Client: How does a nanobody cover an oily patch between a helix and a sheet while also satisfying the exposed backbone and charged side chains around it? That is the problem posed by this archaeal DUF3303 domain-containing protein.

The target sequence is: MDMTLAFLVFYKIRALSNQEKEDAKREWEDFKAKLPSDMRIIGEYEHAWGSDYNGVFILETDNMSSFLSWWPKFRDLTRWYVTETRTITCTKA

The starting nanobody is: QVQLQESGGGLVQAGGSLRLSCAASGTIDSSAIMGWYRQAPGKERELVASILSNGFAEYADSVKGRFTISRDNAKNTVYLQMNSLKPEDTAVYYCAVVLLDVTPDRDDYLYWGQGTQVTVSS

Co-folded model of the target and the binder:
């Protein structure tokens, strides 16, 4: 029985100019378009109330090794503006 | 910073067993993924086994049923029990820690040990 894993990645971003926001959004959308076929971002949410984090995305995968290959690429893509992450790792109930 | 120290490698006859250990110094968060990779001469480094802090583990197909990864969170230590060893298991084995919680003071996310040689003779 295969186990689906979920990674809830809470993130903080530094202050960005309007141009930087557009650049970051474009880079992120292009990066998401290249997700491995065994990985899915099932939700993305921006902070509304109750936390210092600017947002969270939820990534599911059936293969921990795919996430391990993906995480460095995500960090390299986003380190210029993502200053913190806190990740909750889960098995899907 | 996280530093990793592997031990337990060596020379063993086919069918034998070895147990690898890797102690991490420094602080690792509960979200960290610990694992073992190996690299045989002329081949790319490959993931052998990985483990979450709650004990959920995943294995490469080539080692399933023979290798067991385990983790002692209190000691920040990961183990690899290798049974029924084959000559094809000969490689340098590397401990790795992947940090998923990044802060301004610590933006490194991947740490490797120095590697320990495992040689399985036929």
């Amino acid at each position: 029985m295969d186990m689906t894993l979920a990674f809830l990645v809470f993130y903080k971003i530094r202050a960005l100019s309007n141009q930087e926001k557009e650049d970051a959004k474009r880079e992120w959308e292009d990066f998401k378009a290249k997700l491995p076929s065994d990985m899915r971002i099932i939700g993305e949410y921006e902070h509304a109330w109750g936390s210092d984090y600017n947002g969270v995305f939820i990534l599911e995968t059936d293969n921990m090794s795919s996430f391990l290959s993906w995480w460095p690429k995500f960090r390299d893509l986003t380190r210029w503006y993502v200053t913190e992450t806190r990740t909750i790792t889960c098995t899907k109930a | 910073q996280v530093q990793l120290q592997e031990s337990g490698g060596g020379l063993v006859q086919a069918g034998g067993s070895l147990r690898l250990s890797c102690a991490a110094s420094g602080t690792i968060d509960s979200s960290a993924i610990m694992g073992w990779y190996r690299q045989a001469p002329g081949k790319e480094r490959e993931l052998v086994a990985s483990i979450l802090s709650n004990g959920f583990a995943e294995y490469a197909d080539s080692v399933k049923g023979r290798f067991t990864i385990s983790r002692d969170n209190a000691k920040n230590t990961v183990y690899l029990q290798m049974n029924s060893l084959k000559p094809e298991d000969t490689a340098v084995y590397y401990c790795a820690v992947v940090l998923l919680d990044v802060t301004p003071d610590r933006d490194d996310y991947l740490y490797w040990g120095q590697g320990t040689q495992v040689t399985v003779s036929s």

Consultant: Every structure and binding effect we discuss is computed, not measured. Numbering runs sequentially along each chain, without an antibody scheme. At the start, the binder's CDR3 lies along the target strand bearing Thr85 and Thr87, while CDR2 covers target Met3, Leu5 and Met64. Each variant is built on the current lead and compared with it.

Client: What does D107E do in CDR3?

Consultant: The calculation has no real preference. Binder Asp107 forms a salt bridge with target Arg79, whereas the longer glutamate finds no lasting partner. That bridge appears to contribute little, and the current lead stays.

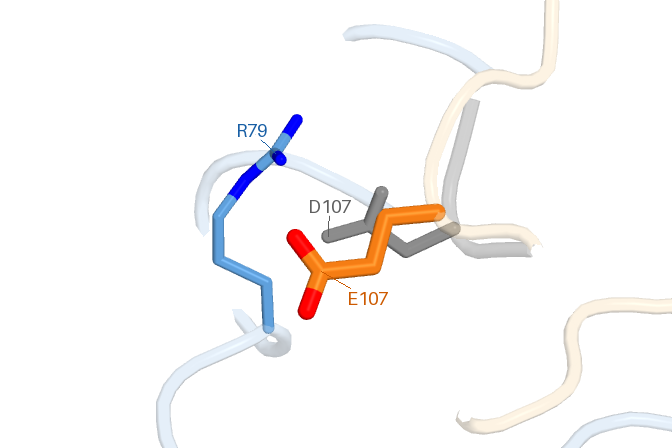
D107E beside target Arg79, with the old side chain gray, the new one orange and the target's residues blue. In every panel, a dashed line is a polar contact in that particular model; a bond that most other predictions lack is treated as absent in the text.

Client: And V102Q, in the same loop?

Consultant: It is about as likely to bind, by the model. Glutamine keeps valine's contact with target Arg75 and its backbone hydrogen bonds to Thr85, and adds a hydrogen bond to Arg75. That may only repay the cost of taking the amide out of water. Valine stays.

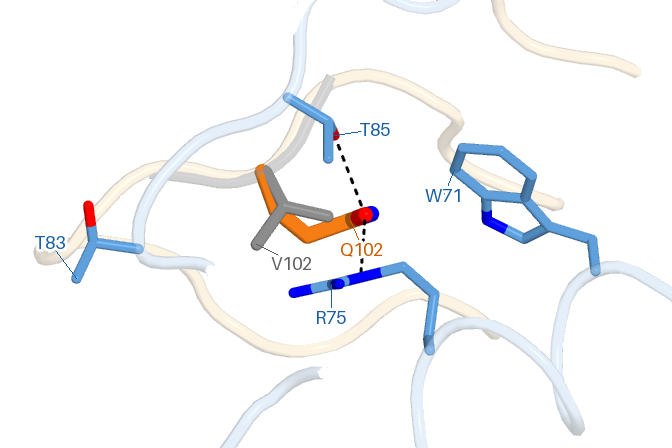
V102Q with target Trp71, Arg75, Thr83 and Thr85.

Client: What about removing a charge with D107L?

Consultant: This is neither favored nor disfavored, so aspartate remains. Leucine only grazes target Arg79 and cannot form a salt bridge, again suggesting that the pairing is dispensable.

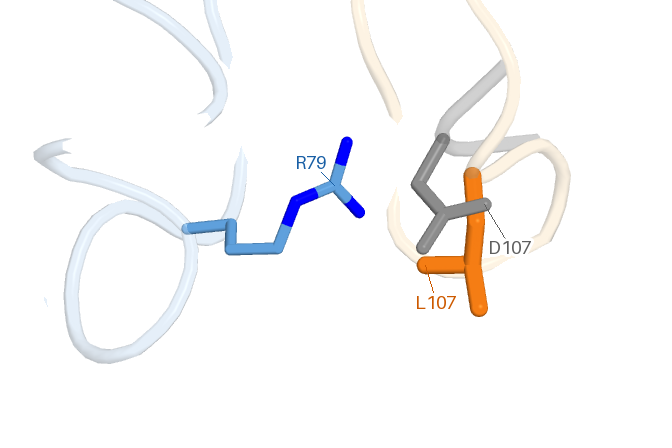
D107L beside target Arg79.

Client: How does L100I fare in CDR3?

Consultant: It is strongly disfavored by the calculation. Both isomers sit against target Phe7, Phe67, Trp71 and Thr87 and keep backbone hydrogen bonds to Thr85 and Thr87, though binder Ser31 loses its contact with Thr87. Those contacts hardly explain so large a drop. Perhaps isoleucine, which branches nearer the backbone, fits this aromatic pocket poorly.

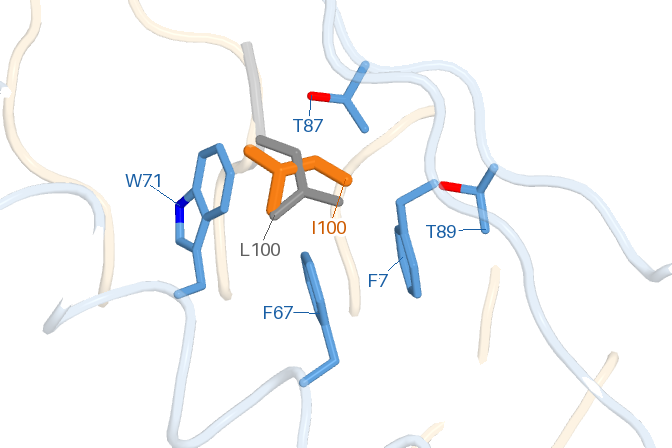
L100I among target Phe7, Phe67, Trp71, Thr87 and Thr89.

Client: What happens with S50D in CDR2?

Consultant: The variant is less likely to bind, by the model. Serine lightly brushes target Met64 and Leu68, while aspartate presses on Met64. Binder Ile33 trades target Phe67 for Met64, binder Leu47 loses target Ser65, and binder Glu58 loses target Asn63. A charge beside these nonpolar side chains is probably costly, and the added bulk may disturb its neighbors.

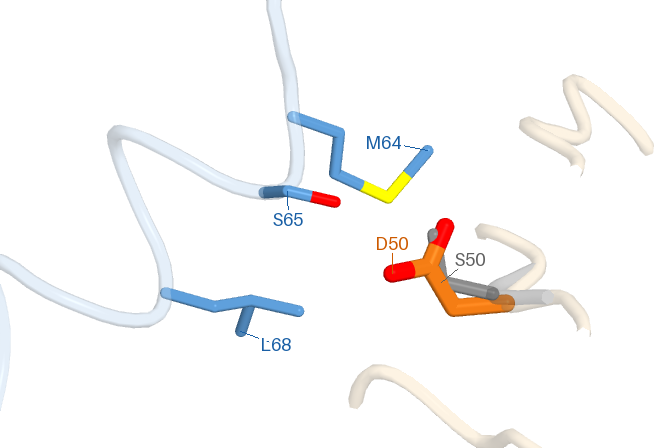
S50D near target Met64, Ser65 and Leu68.

Client: Suppose CDR2 and CDR3 change together, as L52R+L99W+Y109N?

Consultant: The calculation disfavors the combination. Binder Leu52 rests on target Leu5 and Met64, but arginine only skims Met64. Binder Tyr109 lies against target Trp71, Pro72 and Arg75 and hydrogen-bonds to Asp76, and asparagine holds none of these. Trp99 simply keeps the binder's backbone bond to target Trp71.

The nanobody also shifts, bringing its framework Tyr37 and Glu44 onto the target while its Ser31 and Ile33 lose contacts. Reduced nonpolar coverage is a plausible cause, but no single replacement can be blamed.

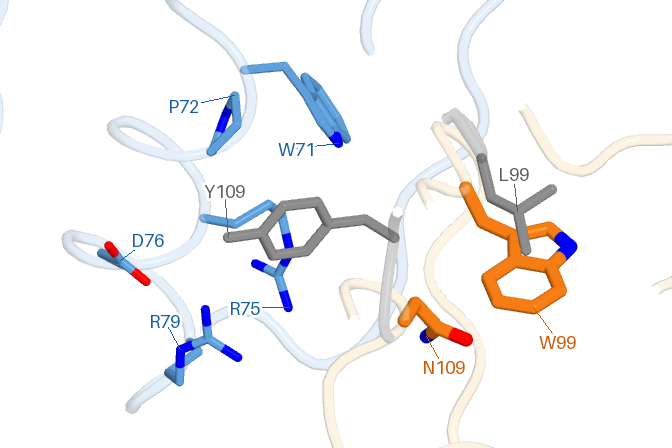
Y109N and L99W with target Trp71, Pro72, Arg75, Asp76 and Arg79.

Client: And L52I alone?

Consultant: This is favored by the calculation and becomes the current lead. Isoleucine gives up target Leu5 but stays on Met64, which the binder's CDR1 residue Ile33 now reaches too. The altered branching may let the two loops close more snugly around that methionine.

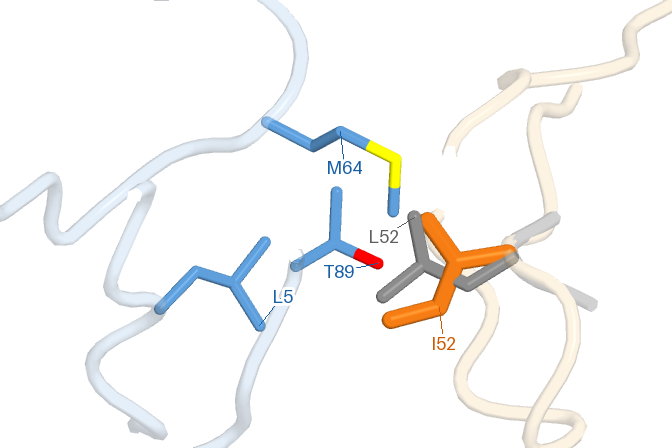
L52I with target Leu5, Met64 and Thr89.

Client: What comes of F56Y+E58Q+L110F?

Consultant: It is more likely to bind, by the model, so all three replacements join Ile52 in the current lead. In CDR2, Tyr56 keeps phenylalanine's contacts with target Met3, Leu5, Met64 and Thr91, adds Asp2, and hydrogen-bonds to the Met3 backbone. Binder Gln58 trades contact with target Asn63 for Asp2 and bonds to the backbone of Asp62 as well as Met64. A neutral amide can donate hydrogen bonds and may suit these acidic neighbors better than glutamate.

In CDR3, Phe110 reaches target Pro72, where leucine had no regular partner. Binder Asn54 also gains a hydrogen bond to target Thr91. The credit belongs to the set, since no variant separates its members.

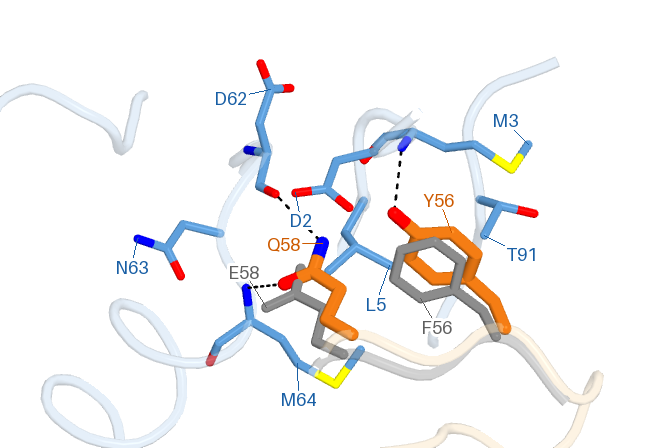
F56Y and E58Q with target Asp2, Met3, Leu5, Asp62, Asn63, Met64 and Thr91.

Client: How about an aromatic ring in CDR2, with S50Y?

Consultant: The calculation disfavors it heavily. Serine now contacts target Met64, and tyrosine adds Leu68. However, binder framework residue Leu47 loses target Ser65 and Leu68, and binder Ile33 loses Met64. The ring seems to crowd out its neighbors, so this position probably has little spare room.

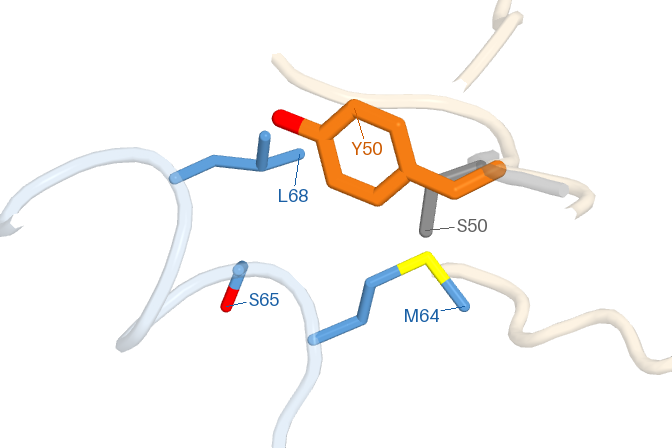
S50Y near target Met64, Ser65 and Leu68.

Client: What does L99V+L100M+P104N do to CDR3?

Consultant: That variant is less likely to bind, by the model. Binder Val99 keeps the backbone bond to target Trp71, and Met100 keeps leucine's partners. Binder Asn104 exchanges target Glu84 for contact and a backbone bond with Thr83. Elsewhere, binder Ser31 and Val98 gain interactions, but Val102 loses target Arg75. Flexible methionine might fill the pocket less well, though the three effects cannot be separated.

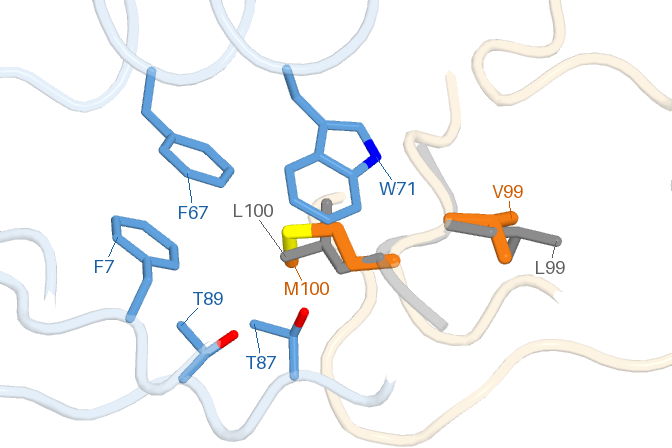
L100M and L99V with target Phe7, Phe67, Trp71, Thr87 and Thr89.

Client: And N54S in CDR2?

Consultant: Predicted binding is essentially unchanged, and asparagine stays. The shorter serine loses the hydrogen bond to target Thr91, while binder Ile33 and Ile52 lose some nonpolar contacts, including those with target Met64. The contacts do not explain why this costs so little.

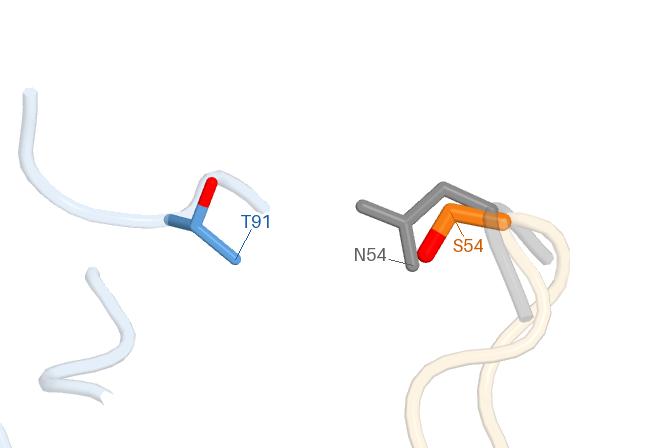
N54S beside target Thr91.

Client: What about S50E+L100F+D107P?

Consultant: By the model, it is far less likely to bind. Binder Glu50 stays on target Met64 and hydrogen-bonds to Ser65, but binder Leu47 loses its hold on that helix. Binder Phe100 touches target Leu68 in place of Phe7, and Pro107 loses aspartate's now faint contact with target Arg79. A new salt bridge from binder Asp29 to target Arg86 does not compensate. Crowding at positions 50 and 100 is plausible, but neither is isolated here.

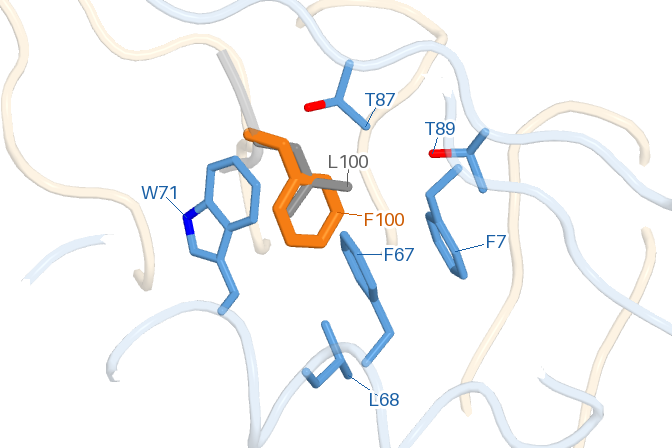
L100F among target Phe7, Phe67, Leu68, Trp71, Thr87 and Thr89.

Client: How does P104L fare in CDR3?

Consultant: The calculation rates it level with the current lead, which stays. Proline rests on target Glu84, whereas leucine contacts Thr83 and forms a backbone hydrogen bond with it. Replacing proline frees a backbone NH but loosens the loop, and those effects may cancel.

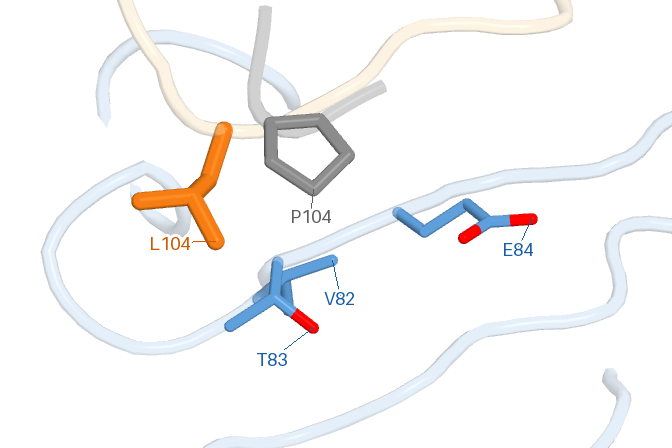
P104L with target Val82, Thr83 and Glu84.

Client: What happens with Y109T, farther along that loop?

Consultant: The calculation favors it, and it joins the current lead. Threonine keeps contact with target Trp71 and Arg75 while giving up Pro72. Binder Asp107 gains a salt bridge with Arg75 and settles against Arg79, although binder Asn54 loses its bond to target Thr91 and Tyr56 leaves target Asp2. Removing the ring may give the charged groups room to meet. Threonine also stays on the helix, unlike asparagine in the earlier combination.

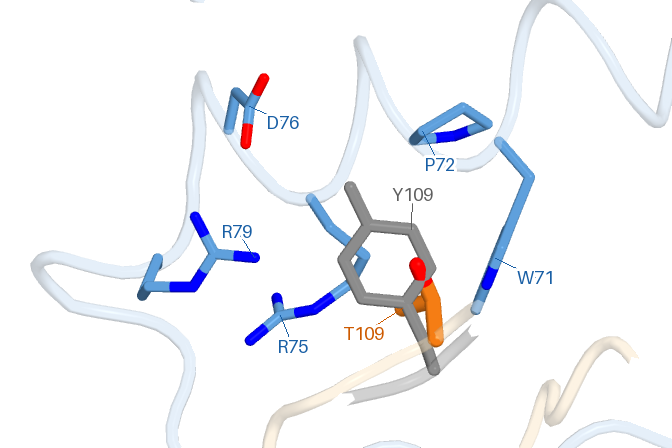
Y109T with target Trp71, Pro72, Arg75, Asp76 and Arg79.

Client: With that threonine in place, what does D107E do?

Consultant: It is about as likely to bind, by the model, and is not kept. Aspartate pairs with both target Arg75 and Arg79, glutamate only with Arg79, while binder Val102 gains contact with target Thr85. The Arg75 bridge alone therefore seems unlikely to explain threonine's advantage.

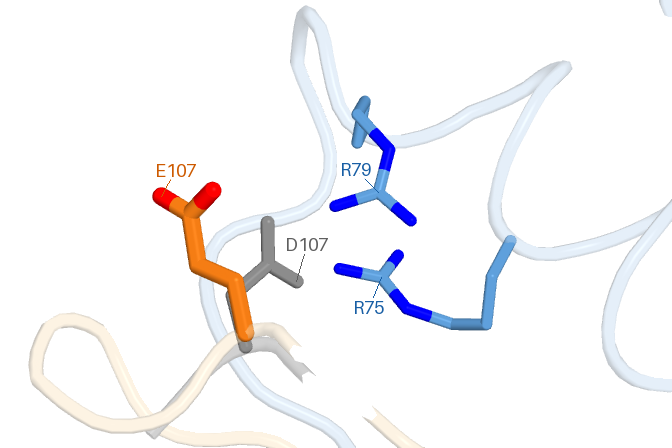
D107E beside target Arg75 and Arg79.

Client: And L100Y?

Consultant: This replacement is strongly disfavored by the calculation. Tyrosine keeps target Phe67, Trp71 and Thr87 and the backbone bonds to the strand, but loses Phe7. Binder Leu99 loses its bond to target Trp71, and binder Ser31 swaps close contact with target Thr87 for hydrogen bonds to Thr87 and Thr89. A large ring with a polar tip probably cannot sit where leucine does.

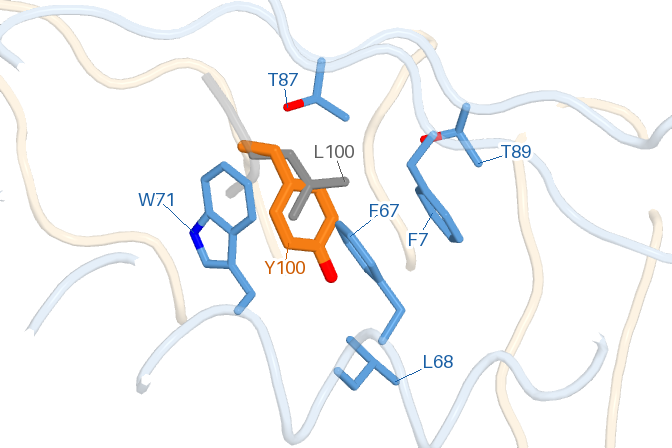
L100Y among target Phe7, Phe67, Leu68, Trp71, Thr87 and Thr89.

Client: What about S30H in CDR1?

Consultant: The calculation is indifferent, so serine stays. Either side chain only brushes target Thr89, suggesting a peripheral position. Binder Asn54 regains its bond to target Thr91, while binder Thr109 loses target Arg75.

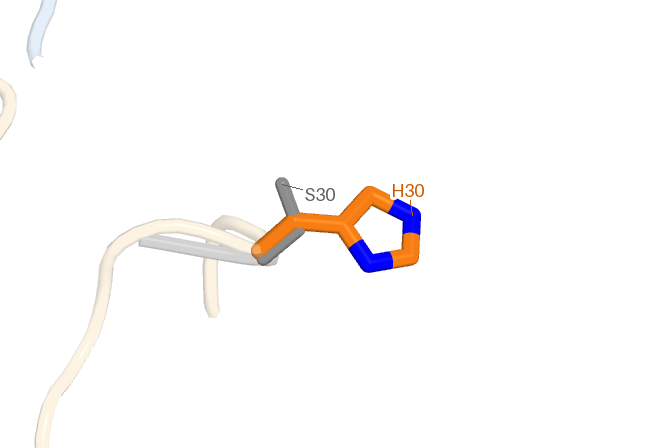
S30H, with no target residue close enough to be drawn.

Client: How does P104L behave in the current lead?

Consultant: Once more it is neither favored nor disfavored, and proline remains. Leucine again trades target Glu84 for contact and a backbone bond with Thr83. Binder Thr103 picks up Glu84 and Phe110 reaches target Leu68, while binder Asp107 sits less closely against target Arg79. The exchanges apparently balance.

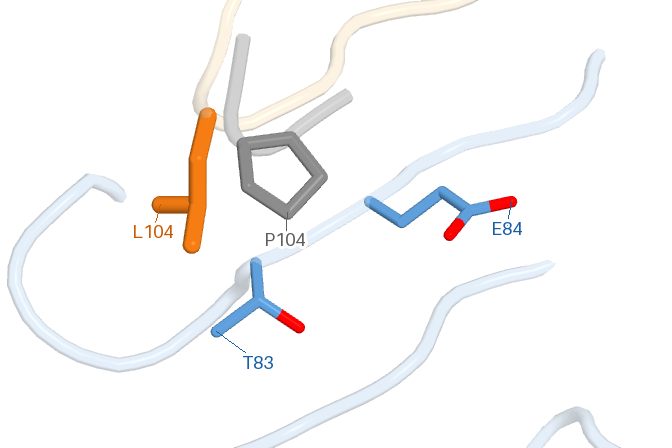
P104L with target Thr83 and Glu84.

Client: And D107S?

Consultant: Modelled binding hardly moves, and the current lead stands. Serine gives up the salt bridges to target Arg75 and Arg79, making a hydrogen bond from its backbone to Arg79 instead. Water may compete well enough for these charges that pairing them gains little.

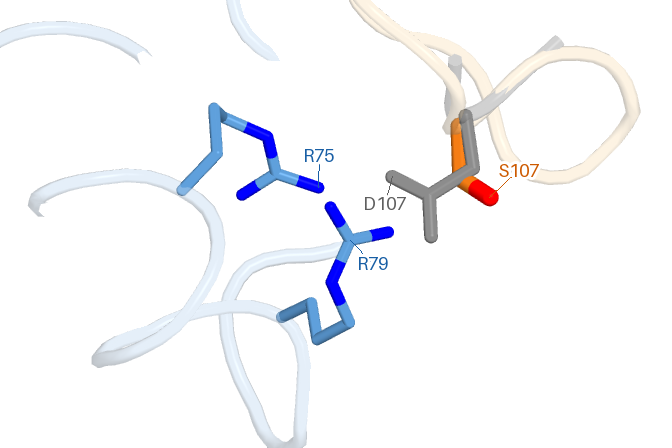
D107S beside target Arg75 and Arg79.

Client: Which design comes out best overall?

Consultant: The one carrying L52I+F56Y+E58Q+Y109T+L110F. By the model, it is far more likely to bind than the starting nanobody, and its interface is predicted with confidence.

Its sequence is: QVQLQESGGGLVQAGGSLRLSCAASGTIDSSAIMGWYRQAPGKERELVASIISNGYAQYADSVKGRFTISRDNAKNTVYLQMNSLKPEDTAVYYCAVVLLDVTPDRDDTFYWGQGTQVTVSS

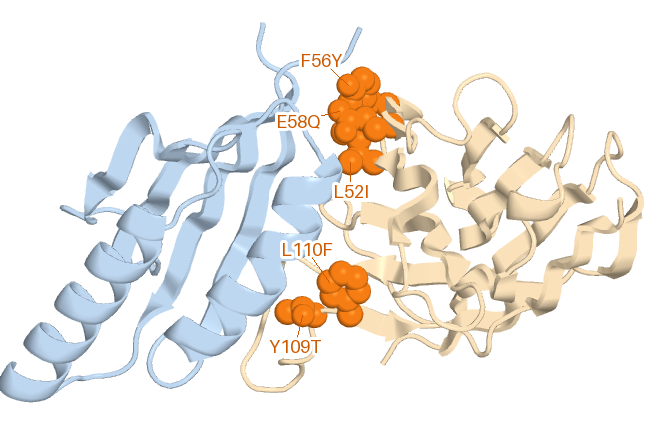
The whole final complex, with the target pale blue, the binder pale orange and the side chains that differ from the start as orange spheres.

Client: So what does this target want from a binder?

Consultant: The predictions favor closely fitted nonpolar side chains, supported by backbone hydrogen bonds. In CDR3, they favor Leu100 in the pocket formed by target Phe7, Phe67 and Trp71, with binder residues 100 to 102 bonding to the neighboring strand. Around target Met64 and Leu68, they favor binder Ile52 and a small Ser50, with Ile33 and Leu47 left in contact. Binder Thr109 is preferred to tyrosine. Tyr56, Gln58 and Phe110 are favored as a group, the first two offering hydrogen bonds to the target backbone.

The predictions argue against isoleucine or an aromatic ring at binder position 100, and against bulk or negative charge at 50. Positions 30, 54, 102, 104 and 107 tolerate the single replacements tried, so an extra hydrogen bond or salt bridge there is not by itself a reason to expect tighter binding.